# Nanobody design against an Mrr-like N-terminal domain

The surface covered by this nanobody was a largely helical patch on the Mrr-like N-terminal domain-containing restriction system protein of Methanosarcina. It offered exposed hydrophobic side chains bordered by charges. Structures and binding effects alike were estimates from structure prediction, and none was measured.

Target sequence: MGEKINLPCFENVISQAVKYLYIYEKCTYSDLEKILIGNFKIGNDFQQENLKAKTLEFKNEIYWVHKYLKLIQFLQLDPEGFILISSKGKDFLENATLKRASWKILIT

Starting nanobody: EVQLVESGGGVVQPGGSLRLSCVASRINFSSSPMAWYRQTPGNQRDWLATILPNGSTRYADSVKGRFTVSRDNAKNTVYLQMNSLRPEDTALYYCRDLIDDYWGQGTLVTVSS

Modelled complex:
């Protein structure tokens, strides 16, 4: 499996998305995007020459993370359009045997 | 040094009650979801209850109605009130910082006639 050289790997972004949705229980897509950009410090580049491109690439990664989480039923939409964590997503995070490799297995 | 220290375990008769405490040090306790687990020999740790920073709670079906989780952010402490205890509640009880994955060392609860 290939990872993007300059971006957080897919399973790490999945992990953070699920953890933050566990705390908030629901949010807008814009809120989720803002939280992930901040937590992975995408805007903290000491050199600014590729910041815009990096941010755009990471927003694209967040889009696919969100689509994948909906596909495996960790997320759902409410009638108002908010993103919600499902009981399946909560149960996965609460499993005491969860390890970094468990997030990787999730995406294979 | 992150430390989570459970206390309040002991021996109790069936139908009895215990209150467990977990004191946290050097974590951002007020922003962390805290959870309780239990473990019997040879088995994985089972999730029991979570309390979110805002006070919202979630329970496993096996303890719902009997156990109550609460927190006191000023004291960096999470509690588990256990009522109507049964012999199958005998276990080592752990608290966990669910996001940062820190665990306490556990406190033993024995429910025995």
């Amino acid at each position: 499996m290939g990872e993007k050289i300059n971006l957080p790997c897919f399973e790490n972004v999945i992990s953070q998305a699920v953890k933050y949705l566990y705390i908030y229980e629901k949010c807008t897509y814009s809120d989720l995007e803002k939280i992930l950009i901040g937590n992975f410090k995408i805007g903290n580049d000491f050199q600014q020459e590729n910041l815009k491109a990096k941010t755009l690439e990471f927003k694209n990664e967040i889009y696919w993370v969100h689509k994948y989480l909906k596909l495996i039923q960790f997320l759902q939409l409410d009638p108002e359009g908010f993103i919600l964590i499902s009981s399946k997503g909560k149960d996965f995070l609460e499993n005491a045997t969860l390890k970094r490799a468990s997030w990787k297995i999730l995406i294979t | 040094e992150v430390q989570l220290v459970e206390s309040g375990g002991g021996v109790v008769q069936p139908g009895g009650s215990l209150r467990l405490s977990c004191v946290a040090s050097r974590i951002n306790f007020s922003s962390s979801p805290m959870a309780w687990y239990r473990q019997t020999p040879g088995n994985q740790r089972d999730w029991l209850a979570t309390i979110l920073p805002n006070g919202s709670t979630r329970y496993a079906d096996s303890v719902k109605g009997r156990f109550t989780v609460s927190r006191d952010n000023a004291k960096n402490t999470v509690y588990l009130q256990m009522n109507s205890l049964r012999p199958e509640d005998t276990a080592l009880y752990y608290c966990r910082d669910l996001i940062d994955d820190y665990w306490g060392q556990g406190t033993l609860v024995t429910v025995s006639s």

Numbering ran sequentially along each chain, without an antibody scheme. Initially, the binder's CDR loops met target Lys19, Tyr22 and Ile23, with binder Arg58 reaching target Lys90, Asp91 and Glu94. The framework lay against target Glu94, Ala96 and Thr97. All mutations were in the binder, and each variant was made from and compared with the template, the best design so far.

## 1. Positions 33, 96, 98 and 99

Predicted binding deteriorated after mutating proline 33 to glycine, arginine 96 to lysine, leucine 98 to serine and isoleucine 99 to valine. Binder Pro33, Leu98 and Ile99 had covered target Lys19, Tyr22 and Ile23. The smaller replacements may have left that patch underfilled, but no reliable pose emerged to separate their effects.

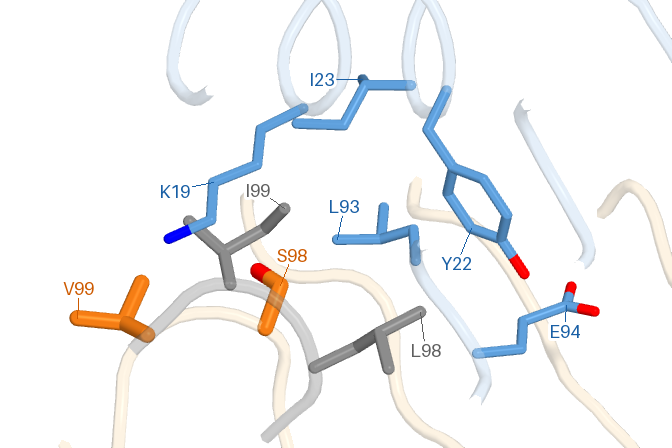
Isoleucine 99 to valine and leucine 98 to serine are overlaid on the template's pose, with old side chains gray, new ones orange and target residues, including Tyr22 and Ile23, blue. Throughout, dashed lines are the polar contacts of just the one model drawn; the discussion ignores those that don't recur across predictions.

## 2. Position 98

Modeling suggested that, upon mutating leucine 98 to tyrosine, the binder lost affinity. The leucine, in CDR3, had rested against target Tyr22. The variant could not be placed confidently, perhaps because the space would not take an aromatic ring.

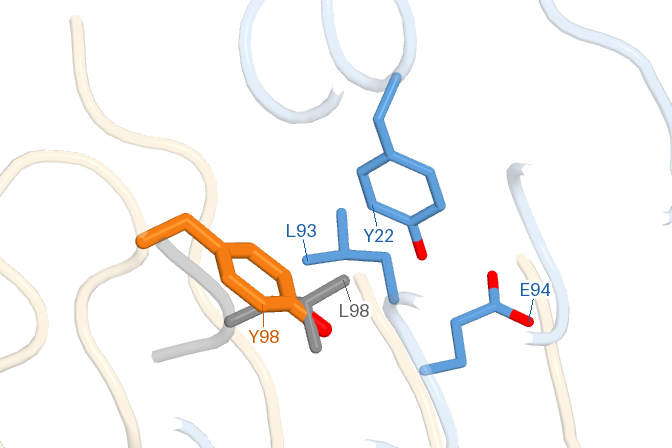
Leucine 98 to tyrosine appears beside target Tyr22, Leu93 and Glu94.

## 3. Position 99

With isoleucine 99 changed to serine, the nanobody was expected to bind less strongly. This CDR3 isoleucine had lain across target Lys19 and Ile23, hydrogen-bonding to Lys19 through its backbone. The new pose was uncertain, but serine offers little hydrophobic surface to cover either residue.

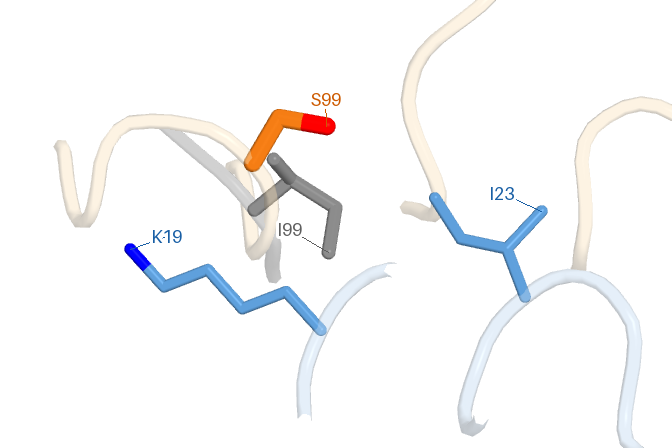
Isoleucine 99 to serine is shown with target Lys19 and Ile23.

## 4. Positions 33, 52, 58 and 98

Under proline 33 to tyrosine, leucine 52 to glutamine, arginine 58 to glutamine and leucine 98 to isoleucine, computed affinity went down. No dependable pose formed. Binder Leu52 had packed against target Tyr22 and Ile23, and binder Arg58 had salt-bridged to target Asp91 and Glu94. Glutamine suits neither role, although no mutation could be blamed individually.

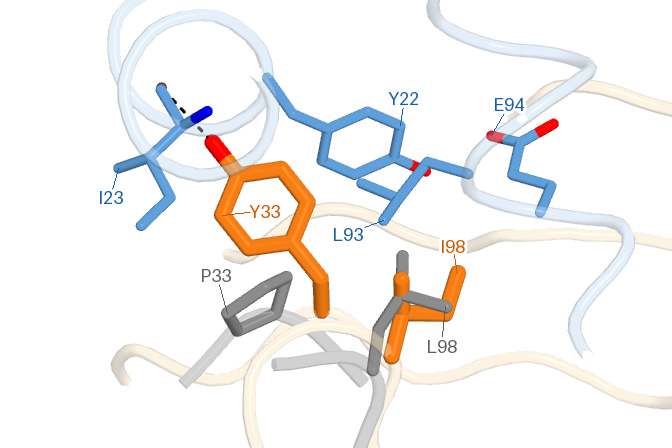
Proline 33 to tyrosine and leucine 98 to isoleucine appear with target Tyr22, Ile23 and Leu93.

## 5. Position 99

Where isoleucine 99 was changed to aspartate, predicted affinity slipped. The binding mode became unclear. Any attraction to target Lys19 apparently failed to repay the loss of hydrophobic cover over target Ile23.

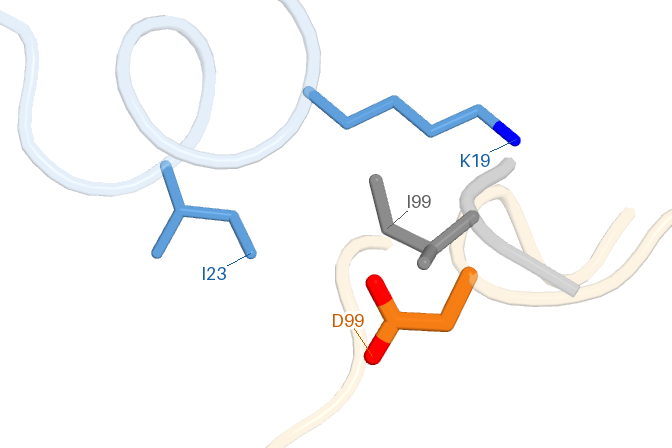
Isoleucine 99 to aspartate is overlaid on the template's pose near target Lys19 and Ile23.

## 6. Position 98

The leucine 98 to isoleucine mutation greatly boosted modeled affinity. Isoleucine kept the contact with target Tyr22 and also reached target Leu93, while binder Tyr37 gained packing and binder Thr50 a hydrogen bond with target Glu94. Branching closer to the backbone probably fitted this space better at the same volume. This variant became the template.

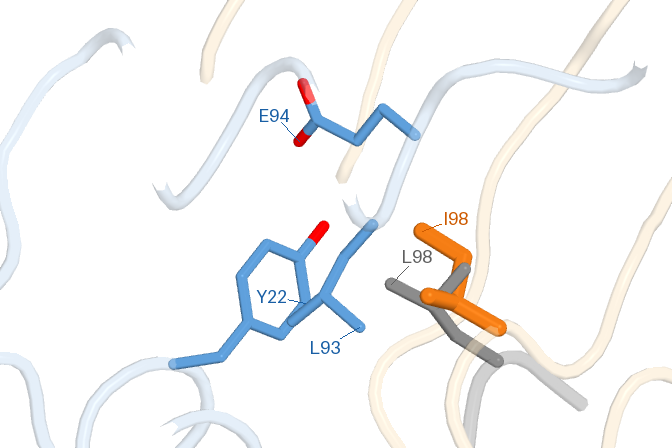
Leucine 98 to isoleucine is drawn with target Tyr22, Leu93 and Glu94.

## 7. Position 96

Predicted binding deteriorated sharply after mutating arginine 96 to proline. In the template, this arginine at the base of CDR3 hydrogen-bonded to the backbone of target Leu93. Proline cannot donate that bond and may also have distorted the loop; the variant had no convincing pose.

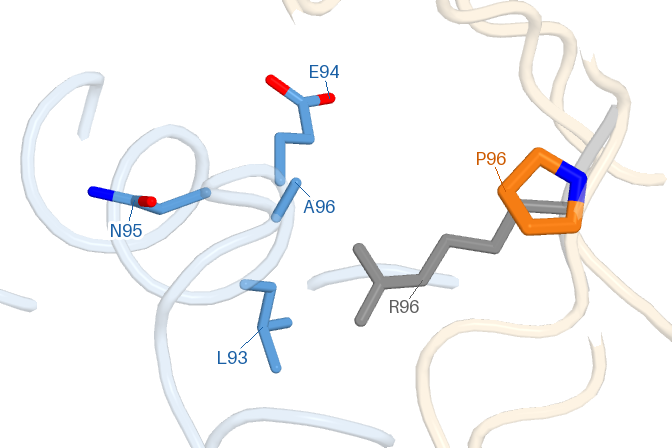
Arginine 96 to proline is overlaid on the template's pose near target Leu93 and Glu94.

## 8. Position 99

Modeling suggested that, upon mutating isoleucine 99 to tryptophan, the binder lost much affinity. The ring still covered target Lys19 and Ile23 and extended to Gln16, and the backbone bonded to Lys19. However, the newly gained contacts of binder Tyr37 and Thr50 with target Glu94 disappeared. In this template, the extra bulk may have unsettled the other side of the interface.

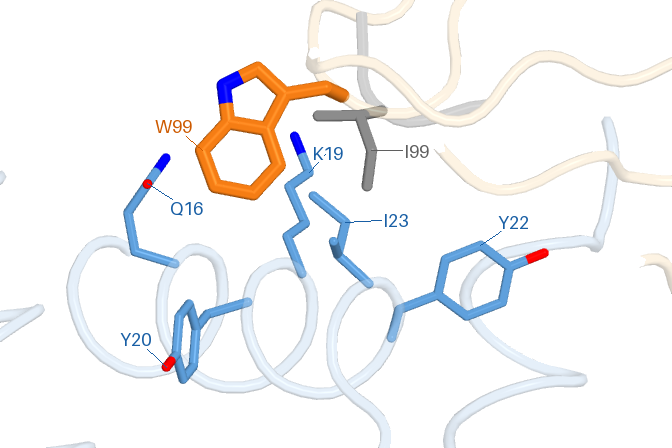
Isoleucine 99 to tryptophan appears with target Gln16, Lys19 and Ile23.

## 9. Position 52

With leucine 52 changed to arginine, the nanobody was expected to bind about as strongly. This CDR2 position traded packing on target Tyr22 for a salt bridge with target Glu25, while approaching the like charge of target Lys90. Binder Tyr37 also lost its packing on target Glu94. Gains and losses seemingly canceled, and the template was kept.

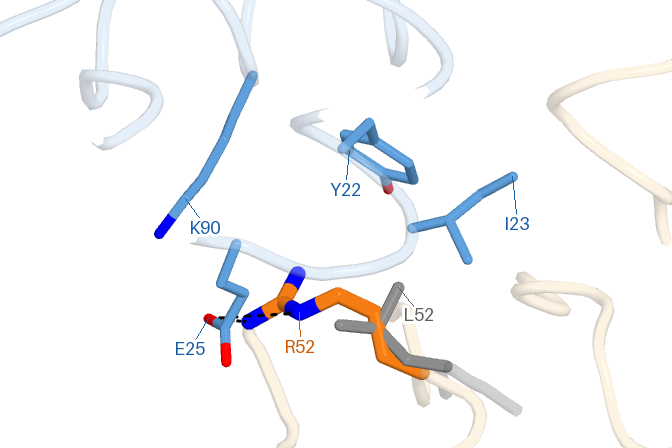
Leucine 52 to arginine is shown with target Tyr22, Glu25 and Lys90.

## 10. Position 31

Under serine 31 to phenylalanine, computed affinity held roughly steady. Both residues only grazed target Ile23 from CDR1, so the ring found little to bury. Binder Thr50 stopped packing against target Tyr22 without evident cost. The mutation was not retained.

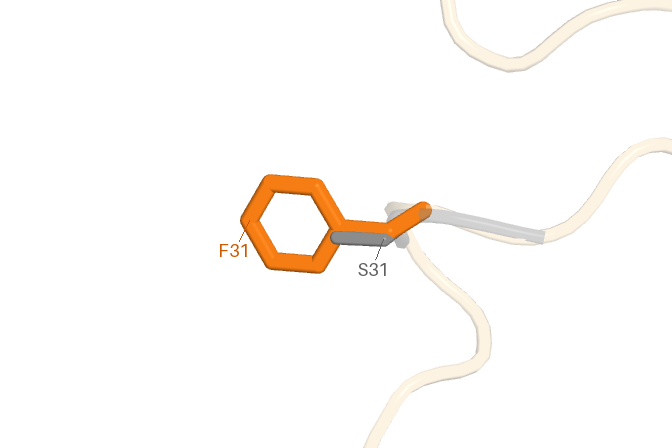
Serine 31 to phenylalanine is shown, with no target residue close enough to draw.

## 11. Positions 54, 56, 58 and 96

Where asparagine 54 to aspartate, serine 56 to tyrosine, arginine 58 to tyrosine and arginine 96 to lysine were combined, predicted affinity fell steeply. No trustworthy pose remained. Possible causes included losing the salt bridges of binder Arg58, disturbing the hydrogen bond of binder Arg96, and putting a negative charge near target Glu25.

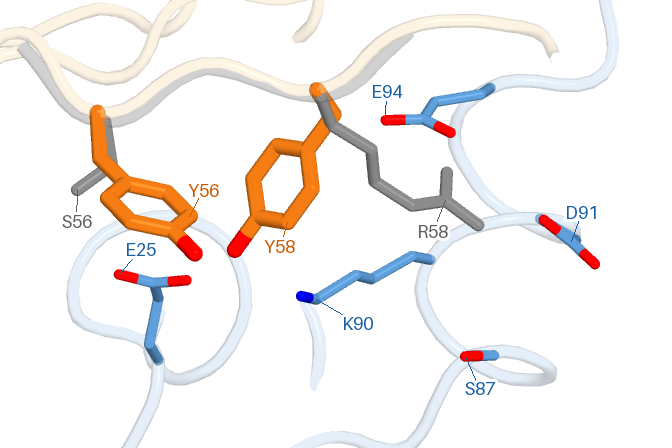
Arginine 58 to tyrosine and serine 56 to tyrosine are overlaid on the template's pose near target Glu25, Asp91 and Glu94.

## 12. Positions 33, 52, 99 and 100

Together, proline 33 to alanine, leucine 52 to arginine, isoleucine 99 to tryptophan and aspartate 100 to tyrosine boosted modeled affinity. Binder Trp99 spread across target Gln16, Lys19, Tyr20 and Ile23. Binder Arg52 paired with target Glu25 and hydrogen-bonded to the backbone of target Tyr22. Binder Ala33 kept target Ile23 but released Tyr22, and position 100 still made no lasting contact.

Binder Ser31 and Pro53 also engaged target Tyr24, and binder Ser56 bonded to target Glu25. The links from binder Thr50 to target Glu94 and from binder Arg58 to target Asp91 were lost.

Neither Arg52 nor Trp99 had helped alone, so the gain depended on their combination or on the other mutations. The smaller Ala33 may have let the loops settle differently, but it was never isolated. All four mutations entered the template.

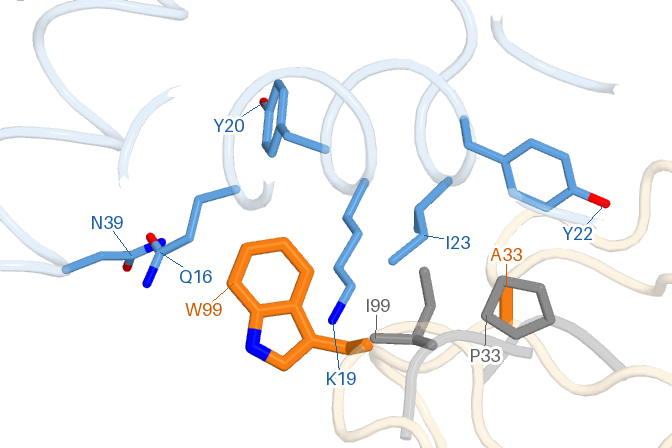
Isoleucine 99 to tryptophan and proline 33 to alanine appear with target Gln16, Lys19, Tyr20 and Ile23.

## 13. Position 52

Predicted binding deteriorated markedly after mutating arginine 52 to tryptophan. The ring packed against target Tyr22 and Ile23 and kept the bond to the Tyr22 backbone, but the salt bridge with target Glu25 was gone. Binder Tyr37 slid from packing on target Glu94 and Ala96 to Thr97, suggesting that the bulk also displaced the framework.

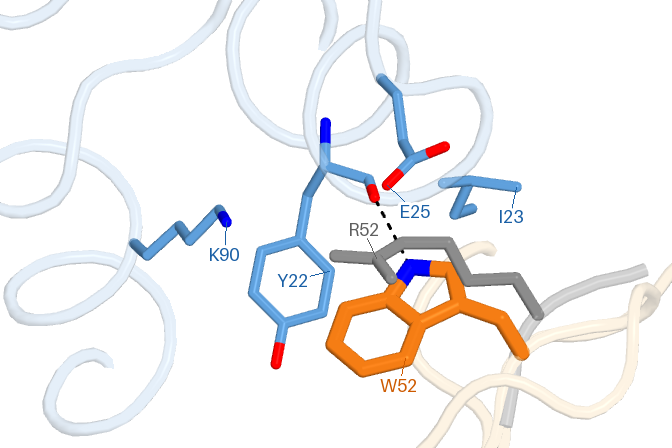
Arginine 52 to tryptophan is drawn with target Tyr22, Ile23 and Glu25.

## 14. Positions 50, 56, 96 and 98

Modeling suggested that threonine 50 to isoleucine, serine 56 to glycine, arginine 96 to glutamine and isoleucine 98 to methionine together cost considerable affinity. The pose was unresolved. The first three original residues had hydrogen-bonded to target Tyr22, Glu25 and Leu93, respectively, and binder Ile98 had fitted against target Tyr22 and Leu93. Any of these roles could have suffered.

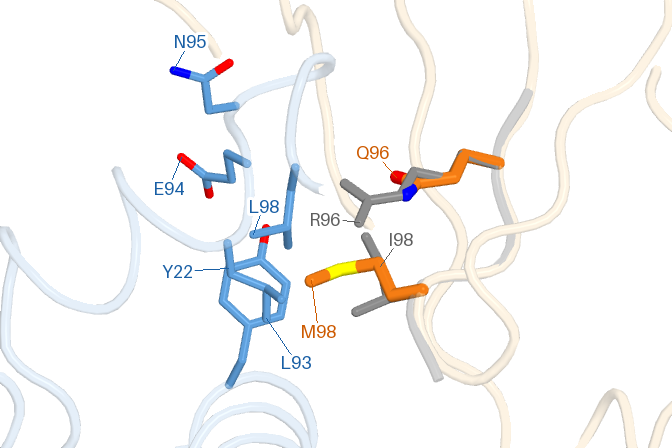
Isoleucine 98 to methionine and arginine 96 to glutamine are overlaid on the template's pose near target Tyr22 and Leu93.

## 15. Position 96

With arginine 96 changed to glycine, the nanobody was expected to bind far less strongly. The bond to the backbone of target Leu93 vanished, and binder Tyr37 lost its hold on target Glu94. New packing elsewhere did not compensate. Together with the proline result, this suggested that the arginine anchored this side of the interface.

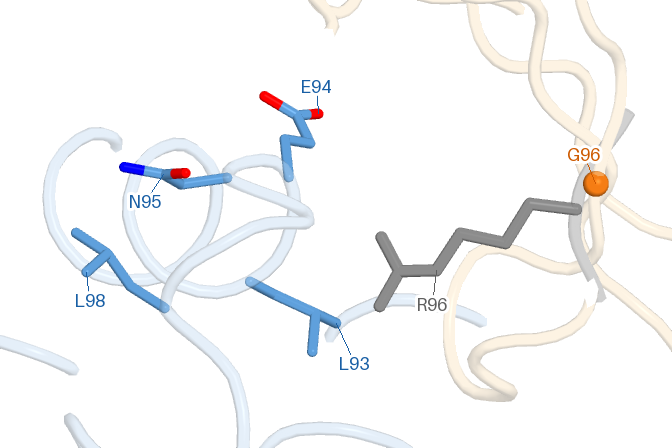
Arginine 96 to glycine appears with target Leu93, Glu94 and Asn95.

## 16. Positions 33, 56, 58 and 98

Under alanine 33 to lysine, serine 56 to glycine, arginine 58 to leucine and isoleucine 98 to valine, computed affinity went down substantially. No clear pose was found. The set put a charge beside hydrophobic target Ile23 and removed polar partners of target Glu25 and Glu94, leaving several plausible causes.

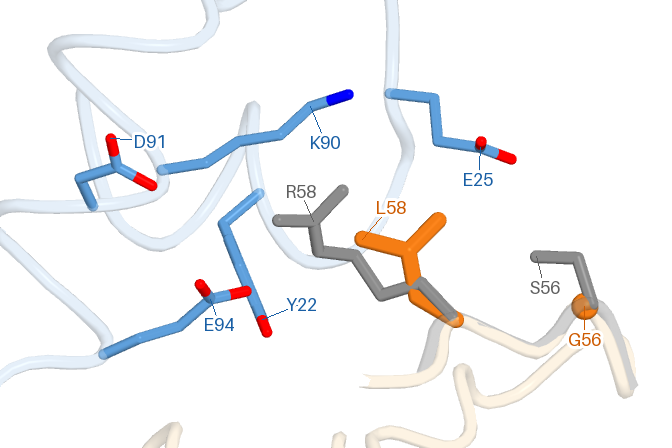
Arginine 58 to leucine and serine 56 to glycine are overlaid on the template's pose near target Glu25, Lys90 and Glu94.

## 17. Positions 33, 50, 58 and 101

Where alanine 33 to leucine, threonine 50 to glutamate, arginine 58 to methionine and aspartate 101 to tyrosine were combined, predicted affinity dropped heavily. The placement was again unreliable. Binder Thr50 had bonded to target Tyr22, and binder Arg58 to target Glu94. Adding an acid while removing a base may have repelled Glu94.

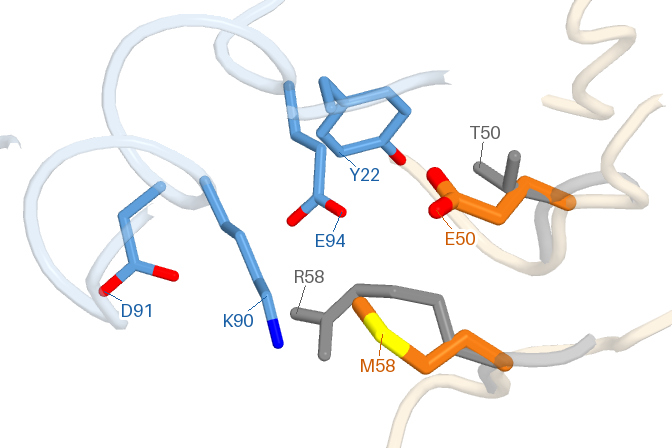
Arginine 58 to methionine and threonine 50 to glutamate are overlaid on the template's pose near target Tyr22 and Glu94.

## 18. Positions 56, 96, 98 and 101

Together, serine 56 to leucine, arginine 96 to lysine, isoleucine 98 to valine and aspartate 101 to tyrosine severely compromised modeled affinity. The pose shifted. Binder Val98 still met target Tyr22 and Leu93, but binder Leu56 and Lys96 lacked their predecessors' hydrogen bonds to target Glu25 and Leu93. Binder Thr50 left target Tyr22 for Glu94, and binder Tyr101 stayed peripheral. The lost bonds probably mattered, though their shares were unknown.

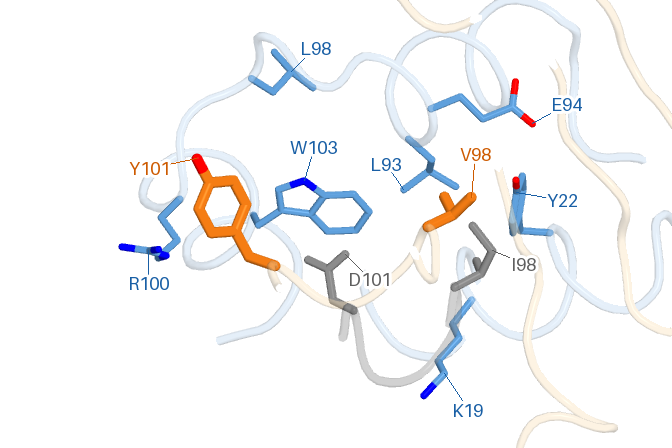
Isoleucine 98 to valine and aspartate 101 to tyrosine appear with target Lys19, Tyr22 and Leu93.

## 19. Position 52

Predicted binding deteriorated after mutating arginine 52 to asparagine. The shorter, neutral residue still touched target Ile23 and hydrogen-bonded to target Glu25, but lost the salt bridge and the bond to the backbone of target Tyr22. Binder Pro53 also left target Tyr24. This template seemed to need arginine's reach and charge.

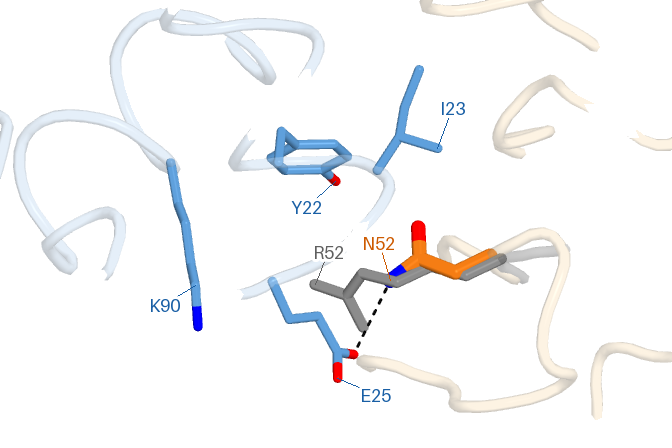
Arginine 52 to asparagine is shown with target Tyr22, Ile23 and Glu25.

## The resulting design

Variant 12 was the best overall, carrying Ala33, Arg52, Ile98, Trp99 and Tyr100. It was predicted to bind far better than the starting nanobody, with moderate confidence in its interface.

Final sequence: EVQLVESGGGVVQPGGSLRLSCVASRINFSSSAMAWYRQTPGNQRDWLATIRPNGSTRYADSVKGRFTVSRDNAKNTVYLQMNSLRPEDTALYYCRDIWYDYWGQGTLVTVSS

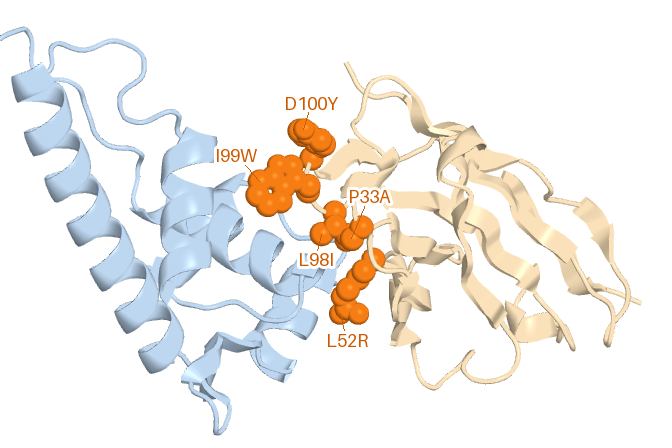
The whole final complex shows the target in pale blue, the binder in pale orange and side chains differing from the start as orange spheres.

## What this target wanted

The predictions favored a closely fitted hydrophobic core. Isoleucine at binder position 98, against target Tyr22 and Leu93, gave the clearest single gain. Position 99 needed hydrophobic cover for target Lys19 and Ile23, with tryptophan succeeding only alongside Ala33, Arg52 and Tyr100.

Around that core, the models favored binder Arg96 bonding to the backbone of target Leu93 and, in the final template, binder Arg52 pairing with target Glu25. Binder Tyr37 held target Glu94 and Ala96. Binder Thr50, Ser56 and Arg58 supplied polar contacts to target Tyr22, Glu25 and Glu94, respectively, and looked worth keeping, although none was mutated alone.

The predictions argued against tyrosine at binder position 98, small polar or acidic residues at 99, proline or glycine at 96, and tryptophan or asparagine at 52. Added bulk was disfavored when it came at the expense of the framework's hold on target Glu94.